The target is a creatinase N-terminal domain-containing protein from an unclassified Acidobacteriota bacterium.

Target sequence, possibly a single domain: MELTEAHLRRLQSLLAAGFAPISFPLFPAQAAVEKYGFAALLQPVEAGRFQLAAQPGFLIEGNLAVLVEQGGEQWFVWKSRRVRATPKLLADLGRFREELERALEIAGIV

Starting nanobody, numbered sequentially along the chain: DVQLQASGGGSVQAGGSLRLSCVASQNVSSFEWVGWYRQVPGSQRERVALIWRGITYYAGSVEGRFTISRDNAKNSIYLQMNNLKPEDSAVYYCRASSRSLYWGQGTQVTVSS

Predicted structure:
């Protein structure tokens, strides 16, 4: 889906809110942003809106690590690397998601 | 890896102009985004200008005075800085999206009153 003027305005709102662009080689067509060491892939949809292409992840060496459960604990994992999802990291992920949804004007659900 | 080197800084009186250049080690048309940042000693780097997916962003403090541009034929990214003020004095760095980016040496801009 091609980006419309309305999509571009929402991307500008992300920049104004302090998000930075980031690129992932495996997802070259999708816009992605980072803040606080977390990142999200953005899928353009109708009416100039975006939705999250996947749950936001933590950046390990610039790569998107996904949240998984292993051994009764939660971890951000990318290939063979992992970082334990401490209560502070989970709170920061929540803040990242809330700010992202607000800047994209997503009403309650992504 | 991509290498980016900023140049074109110098000393100028308030109200003057400078044009910064940034040369990339690979084709700048392949970058998803390109931008300029600046840093005053003891402060965090501030995003000044950026081109991303057809949009152009400027920090409020430079809006209307600075212009970012890209010249694919010369493999270069530029920052035209007009009506310079003493508070624009900083080390300026360019940045671009690739597999990974390195913050190289910047170029000093000094604006005297």
């Amino acid at each position: 889906m091609e980006l419309t003027e309305a999509h571009l305005r929402r991307l500008q709102s992300l920049l104004a809110a302090g998000f930075a662009p980031i690129s992932f080689p495996l997802f070259p067509a999708q816009a992605a942003v980072e803040k606080y060491g977390f990142a999200a892939l953005l899928q353009p949809v109708e009416a100039g809106r975006f939705q999250l292409a996947a749950q936001p992840g933590f950046l390990i060496e610039g790569n998107l690590a996904v949240l998984v459960e292993q051994g009764g604990e939660q971890w951000f994992v990318w290939k063979s690397r992992r970082v334990r999802a401490t209560p502070k990291l989970l709170a920061d992920l929540g803040r990242f998601r809330e700010e992202l949804e607000r800047a994209l004007e997503i009403a309650g659900i992504v | 890896d991509v290498q980016l080197q900023a140049s074109g800084g110098g000393s100028v009186q308030a109200g003057g102009s400078l044009r910064l250049s940034c040369v990339a080690s690979q084709n700048v048309s392949s970058f998803e985004w390109v931008g300029w940042y600046r840093q005053v000693p003891g402060s965090q780097r501030e995003r000044v200008a950026l081109i991303w997916r057809g949009i152009t962003y400027y920090a409020g403090s430079v809006e209307g005075r600075f212009t970012i541009s890209r010249d694919n034929a010369k493999n270069s990214i530029y920052l035209q800085m007009n009506n310079l003020k003493p508070e624009d004095s900083a080390v300026y760095y360019c940045r671009a999206s690739s597999r990974s980016l390195y913050w190289g040496q910047g170029t000093q801009v000094t604006v005297s009153s």

All structures here were computed rather than measured, so every effect on binding is a prediction.

## Mutant 1: positions 50 and 57

Here's how p.Leu50Phe/p.Tyr57Gln fared: it was predicted to bind worse than the starting design, our first template. In the binder's CDR2, Leu50 had rested against target Pro21, and Tyr57 against Leu15 on a target helix. The mutant could not be placed reliably, leaving its contacts unknown. Phenylalanine may have crowded the proline, or glutamine may have covered the leucine poorly.

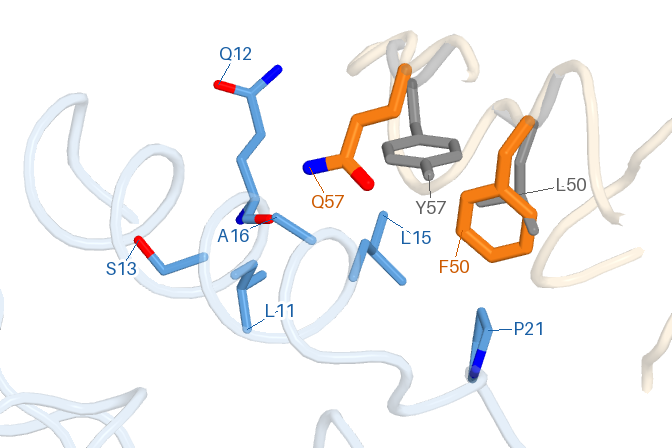
p.Leu50Phe/p.Tyr57Gln overlaid on the template pose near target Leu15 and Pro21, with old side chains gray, new ones orange and target residues blue. Here and below, any dashes link polar atoms that lie close in one sampled model; a bond that most other predictions lack is treated as absent in the text.

## Mutant 2: three CDR2 positions

With p.Leu50Ile/p.Arg53Leu/p.Ile55Leu engineered in, the nanobody became a looser partner in the model. Binder Arg53 had hydrogen-bonded to the backbone of target Pro28 and Gln30 and touched Ala31, while Ile55 lay across target Leu8, Leu11 and Gln12. No dependable pose emerged. A leucine side chain cannot donate hydrogen bonds, making position 53 a suspect, though the two isomer swaps could also have mattered.

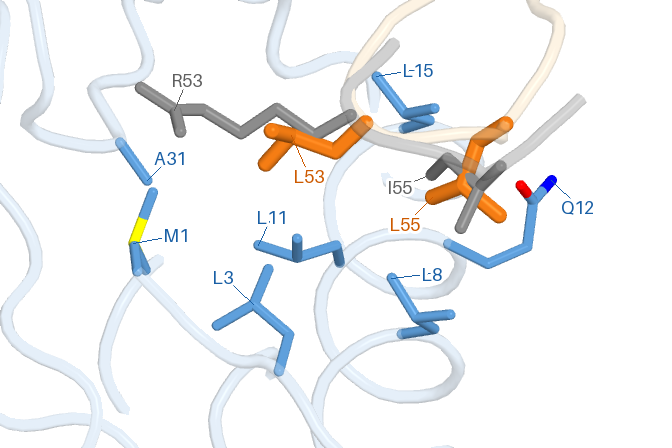
p.Arg53Leu and p.Ile55Leu with target Leu8, Leu11, Gln12 and Ala31.

## Mutant 3: positions 55 and 57

p.Ile55Trp/p.Tyr57Phe was expected to lower affinity sharply. Both binder positions had faced the target helix, and the mutant found no convincing position on the target. Phenylalanine kept the ring at 57 and lost only a hydroxyl, so I suspected the bulky indole at 55, although the two were not separated.

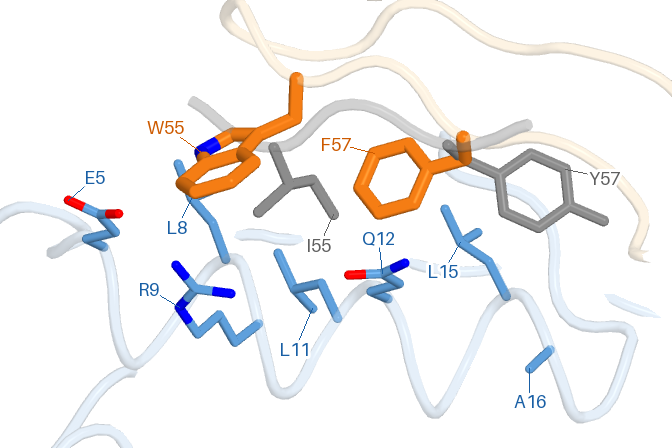
p.Ile55Trp/p.Tyr57Phe beside target Leu8, Leu11, Gln12 and Leu15.

## Mutant 4: positions 32, 55 and 97

The binder was altered by p.Glu32Leu/p.Ile55Asp/p.Ser97Leu, and its predicted grip loosened greatly. Glu32 in CDR1 and Ser97 in CDR3 had each hydrogen-bonded to target Ser23, which leucine side chains cannot do. Aspartate, meanwhile, brought a charge to a position facing the target's helical leucines. With the pose unresolved, I could not apportion the loss.

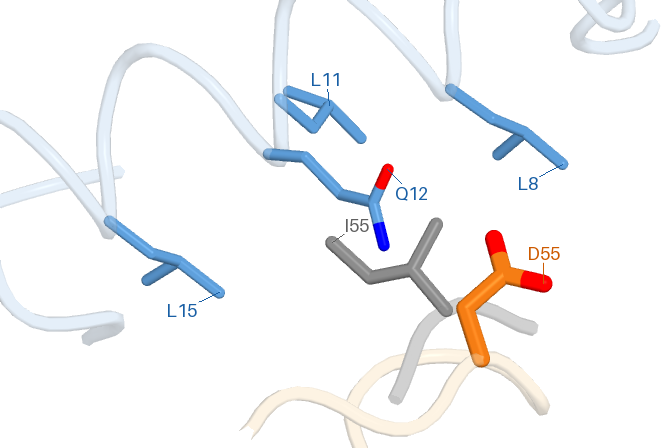
p.Ile55Asp overlaid on the template pose near target Leu8, Leu11, Gln12 and Leu15.

## Mutant 5: positions 50, 55 and 95

Introducing p.Leu50Trp/p.Ile55Asn/p.Arg95Ser gave a steep decline in computed binding. Arg95 in the binder's CDR3 had only grazed target Glu34, whereas Leu50 and Ile55 sat in the hydrophobic part of the interface. Tryptophan may have been too large beside target Pro21, and asparagine too polar for the helix, but there was no trustworthy pose to check.

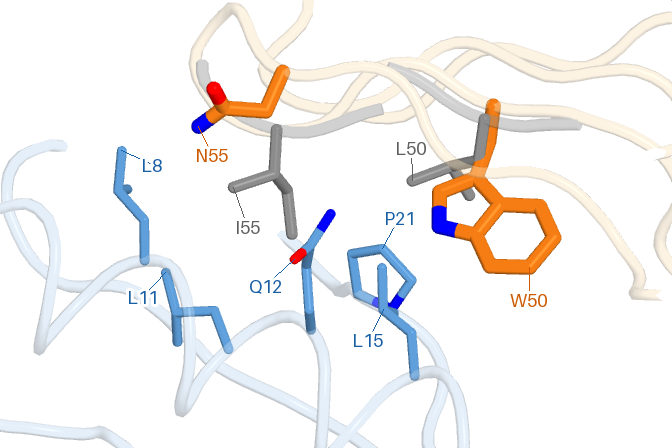
p.Leu50Trp and p.Ile55Asn overlaid on the template pose near target Leu8, Leu11, Gln12 and Pro21.

## Mutant 6: positions 32 and 53

As for p.Glu32Tyr/p.Arg53Ala, it was modelled to bind worse. It removed both the binder carboxylate that met target Ser23 and the guanidinium that could reach the Pro28–Gln30 backbone. Its placement was uncertain, and the loss of either polar anchor could have been responsible.

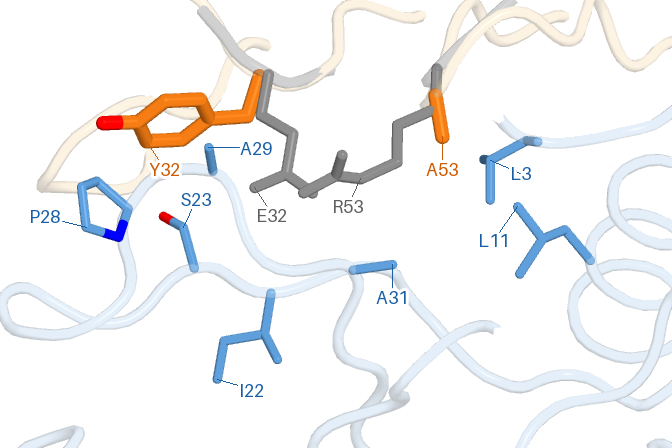
p.Glu32Tyr/p.Arg53Ala with target Ser23, Pro28, Ala29 and Ala31.

## Mutant 7: position 52

Once p.Trp52Ser was built in, the target was predicted to find the nanobody a far looser partner. Trp52 in CDR2 had bridged target Leu11 and Leu15 on the helix, Pro21 in a loop, and Ala31 and Val33 on a strand. This single mutation left no credible pose, presumably because a small polar side chain could not fill the nonpolar space between those elements.

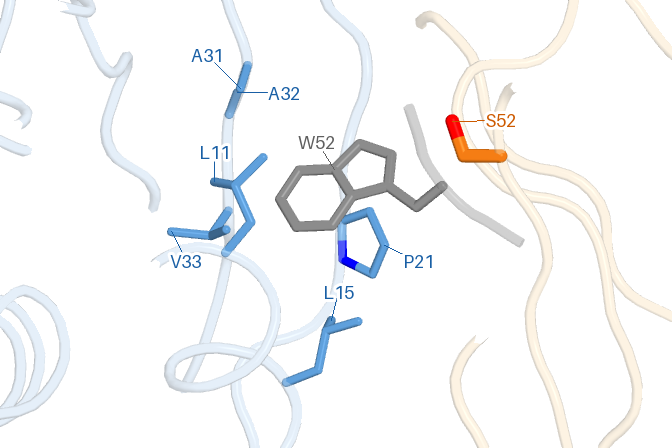
p.Trp52Ser overlaid on the template pose among target Leu11, Leu15, Pro21, Ala31 and Val33.

## Mutant 8: position 55

p.Ile55Met was expected to reduce affinity. Methionine kept the nonpolar character with which the binder's isoleucine had met target Leu8, Leu11 and Gln12, yet the complex could not be modelled with confidence. Hydrophobicity alone was apparently not enough here, and the longer, more flexible chain may have fitted poorly.

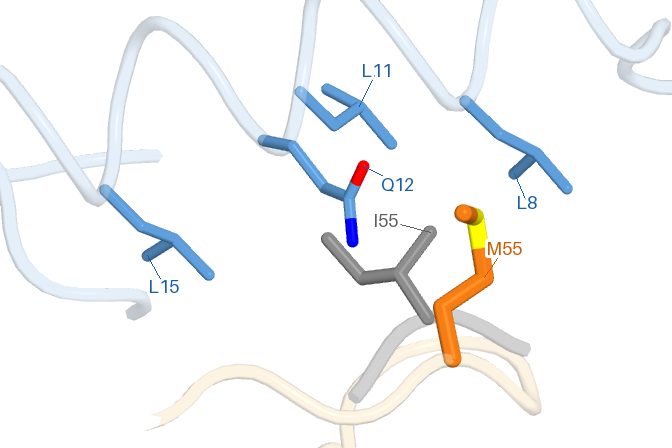
p.Ile55Met overlaid on the template pose beside target Leu8, Leu11, Gln12 and Leu15.

## Mutant 9: positions 33, 55 and 57

The mutations p.Trp33His/p.Ile55Val/p.Tyr57Arg greatly weakened the binder's computed hold. Trp33 in CDR1 had covered target Pro21, the kind of contact aromatic rings make well. Histidine offered a smaller, more polar ring, valine trimmed the helix contact, and arginine brought a charge toward target Leu15. No reliable pose distinguished these possible costs.

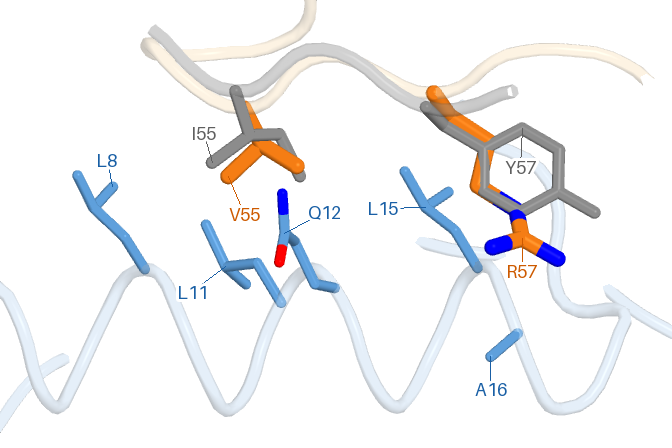
p.Ile55Val and p.Tyr57Arg near target Leu8, Leu11, Gln12 and Leu15.

## Mutant 10: positions 33, 53 and 55

What came of p.Trp33Tyr/p.Arg53Lys/p.Ile55Asp was a drop in predicted binding, without a well-defined pose. Tyrosine kept a ring for target Pro21, and lysine kept the charge at binder position 53, though its shorter reach might not have served the backbone of both target Pro28 and Gln30. Aspartate facing the helix was again a possible liability.

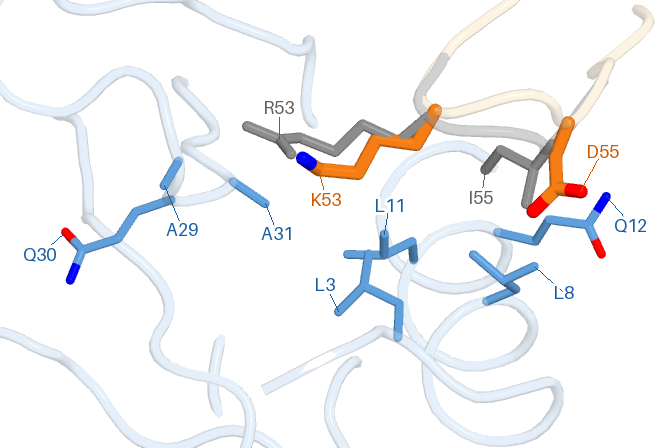
p.Arg53Lys and p.Ile55Asp overlaid on the template pose near target Leu8, Leu11, Gln30 and Ala31.

## Mutant 11: position 97

Here's how p.Ser97Gly fared: it was predicted to bind better, and it became the template. Glycine only brushed target Ser23, where the binder's serine had made a hydrogen bond, and the backbone bond from binder Thr56 to target Gln12 also disappeared. These contacts did not explain the gain, but they suggested that neither bond was essential.

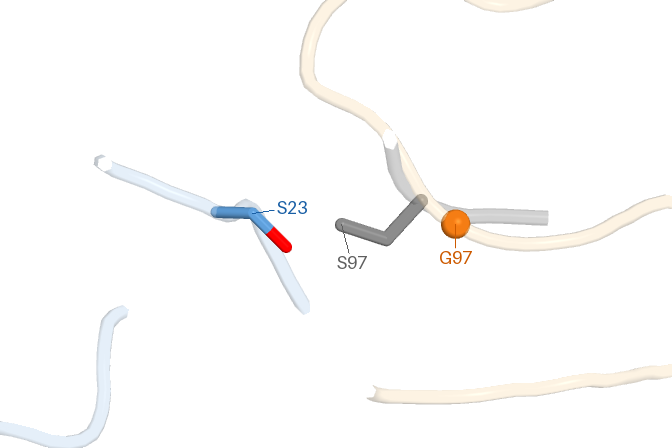
p.Ser97Gly beside target Ser23.

## Mutant 12: positions 55 and 97

With p.Ile55Ser/p.Gly97Ser engineered into the new template, the nanobody was modelled as a looser partner. Ser55 kept only a faint contact with target Gln12, where isoleucine had also reached Leu8, Leu11 and Leu15, and Ser97 made no consistent contact.

The pose shifted. Binder Glu32 lost its bond to target Ser23, Arg53 its bond to Pro28, and Trp52 its contact with Val33. New contacts, including binder Trp52 with target Gln12, apparently did not compensate. Because the previous gain was also reversed, Ser55 could not take all the blame.

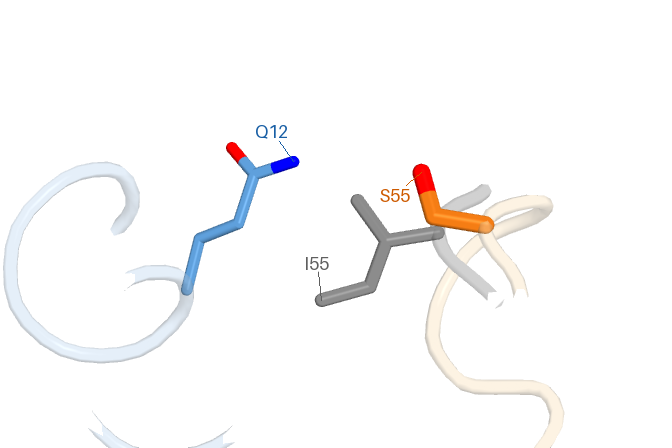
p.Ile55Ser beside target Gln12, with the template overlaid on the new pose.

## Mutant 13: positions 32, 33 and 99

p.Glu32Asp/p.Trp33Phe/p.Arg99Leu was expected to cut affinity severely, and the mutant had no secure placement. The first two mutations shortened the binder's acid at target Ser23 and shrank its ring at Pro21, preserving the chemistry of each. The third replaced a CDR3 arginine, hydrogen-bonded to target Asn63, with a hydrophobe. Which mattered was unclear from this mutant alone.

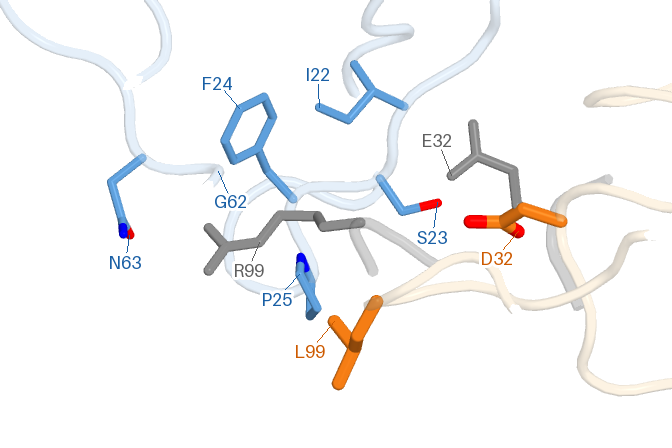
p.Glu32Asp and p.Arg99Leu overlaid on the template pose near target Ser23, Pro25 and Asn63.

## Mutant 14: positions 32, 97 and 99

The binder was altered by p.Glu32Asp/p.Gly97Ser/p.Arg99Asn, which tightened its predicted grip, and all three mutations passed into the template. Asp32 kept the hydrogen bond to target Ser23 and also nestled against that residue, suggesting that the shorter acid fitted more closely. Ser97 lightly touched the same serine, and binder Thr56 regained its backbone bond to target Gln12.

Asn99 made no lasting contact, so the bond to target Asn63 seemed dispensable. No single mutation could be credited.

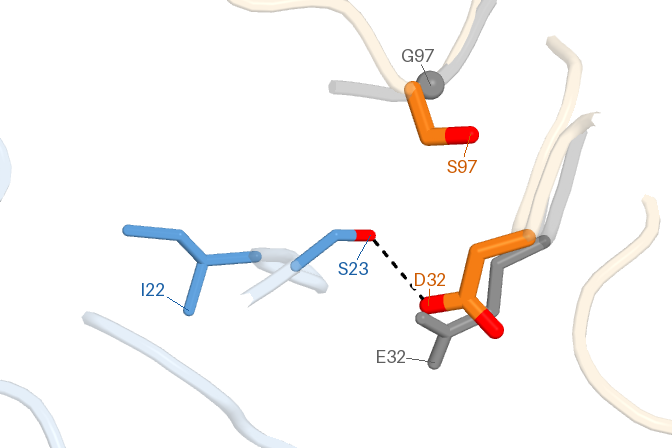
p.Glu32Asp and p.Gly97Ser beside target Ile22 and Ser23.

## Mutant 15: positions 33 and 55

Introducing p.Trp33Phe/p.Ile55Gly improved computed binding, and this mutant took over as the template. Binder Phe33 met target Ile22 as well as Pro21. Gly55 retained only a glancing contact with target Leu8, but its neighbours took up the slack: binder Arg53 gained contacts with target Leu3 and Leu11, and Tyr57 with Leu11.

Perhaps glycine's small size and backbone freedom let CDR2 settle differently against the helix, though the phenylalanine may equally have driven the gain. It came despite losing the hydrogen bonds of binder Asp32 and Thr56, and the contact of Trp52 with target Ala31.

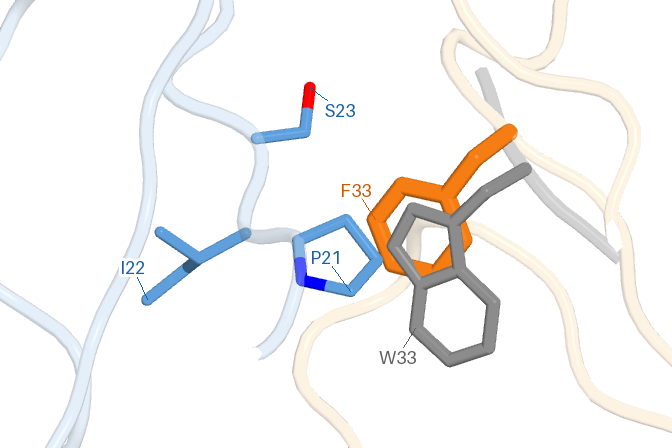
p.Trp33Phe with target Pro21, Ile22 and Ser23.

## Mutant 16: positions 33, 53 and 99

As for p.Phe33Asn/p.Arg53Val/p.Asn99Ile, it was predicted to bind far worse. Binder Asn33 still reached target Pro21 but not Ile22. Val53 touched target Leu8, giving up arginine's two roles of bonding to the loop backbone and covering Leu3, Leu11 and Ala31.

The binder moved, with Trp52 leaving target Val33 and Tyr57 leaving Leu11 and Gln12. Ile99 picked up target Pro25, and binder Asp32 and Arg95 formed hydrogen bonds to target Ser23 and the Pro21 backbone, respectively. These additions seemed a poor exchange for the disrupted CDR2 contacts.

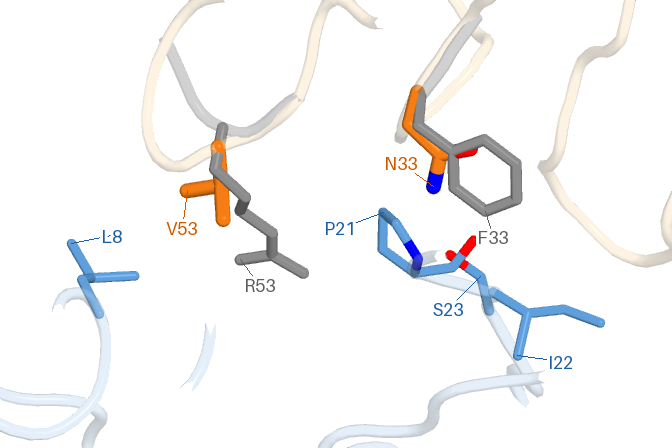
p.Phe33Asn and p.Arg53Val near target Leu8, Pro21 and Ile22, with the template overlaid on the new pose.

## Mutant 17: positions 32 and 50

With p.Asp32Tyr/p.Leu50Ile built in, the modelled nanobody was a much looser partner with no clear pose. Binder Asp32 had sat against target Ser23, and Leu50 against Leu15 and Pro21. Tyrosine may have been too bulky, or isoleucine's branch near the backbone may have spoiled the fit. Each had appeared in a weaker mutant before, but never alone.

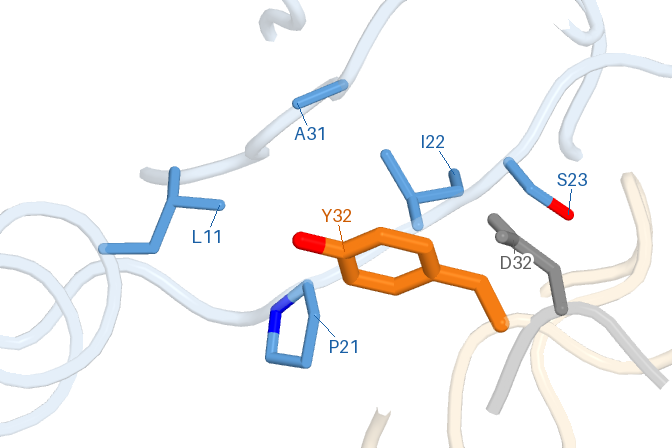
p.Asp32Tyr near target Pro21, Ile22 and Ser23.

## Mutant 18: positions 54 and 57

p.Gly54Met/p.Tyr57Thr was expected to lower affinity greatly, and its position on the target was indeterminate. Binder Gly54 had skimmed target Leu8, while Tyr57 spanned Leu11, Gln12 and Leu15. Threonine was probably too short to cover that stretch of helix, and methionine may have strained a turn that favored glycine.

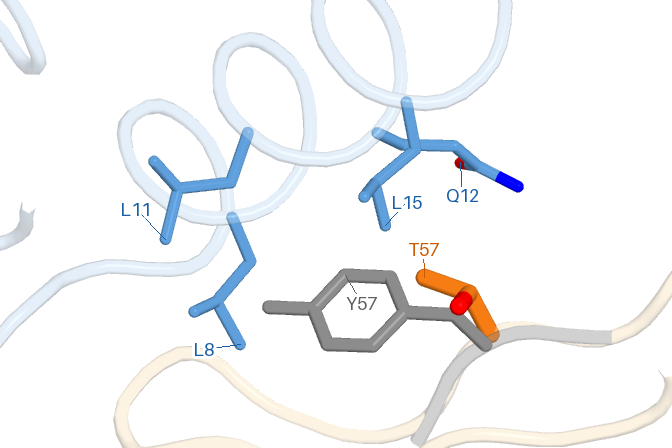
p.Tyr57Thr overlaid on the template pose beside target Leu8, Leu11, Gln12 and Leu15.

## What the target favors

The best design was mutant 15, carrying p.Glu32Asp/p.Trp33Phe/p.Ile55Gly/p.Arg99Asn relative to the start, with Ser97 restored. It had a confidently modelled interface and was predicted to bind far better than the starting nanobody.

Final sequence: DVQLQASGGGSVQAGGSLRLSCVASQNVSSFDFVGWYRQVPGSQRERVALIWRGGTYYAGSVEGRFTISRDNAKNSIYLQMNNLKPEDSAVYYCRASSNSLYWGQGTQVTVSS

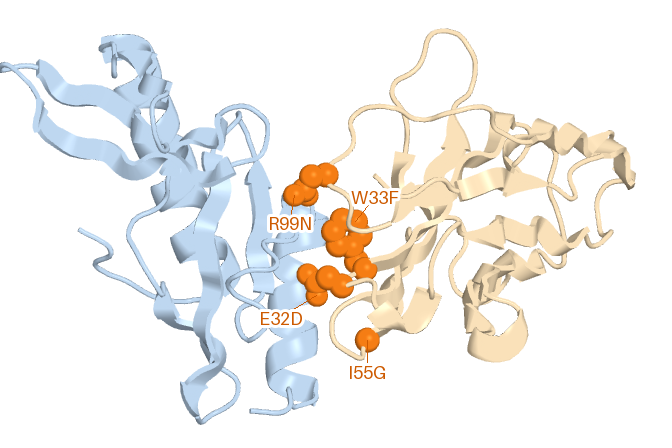
The final complex, with the target pale blue, the binder pale orange and side chains that differ from the start as orange spheres.

The predictions favor a binder that covers the nonpolar surface around target Leu11, Leu15, Pro21 and Val33. Binder Trp52 had the most direct support for that role, flanked by leucine at 50 and tyrosine at 57 along the helix. Arginine at 53 supplied a long chain for packing and donors for the target's Pro28–Gln30 backbone. Framework Arg47, never varied, similarly touched target Leu15 and bonded to the Phe19 backbone.

At the target's Pro21–Ser23 loop, the models favor an aromatic at binder position 33 and an acid at 32, with phenylalanine and aspartate in the best combination. Glycine served at 55, where longer or polar replacements appeared only in weaker mutants. Small residues were accepted at 97, and 99 needed no target contact.

The predictions argue against shrinking binder Trp52 to a small polar residue and, less firmly since the mutations came in groups, against replacing Leu50, Arg53, Gly54 or Tyr57, or putting bulky hydrophobes at 32 or 99. Preserving the fit of CDR2 appeared to matter more than collecting peripheral hydrogen bonds.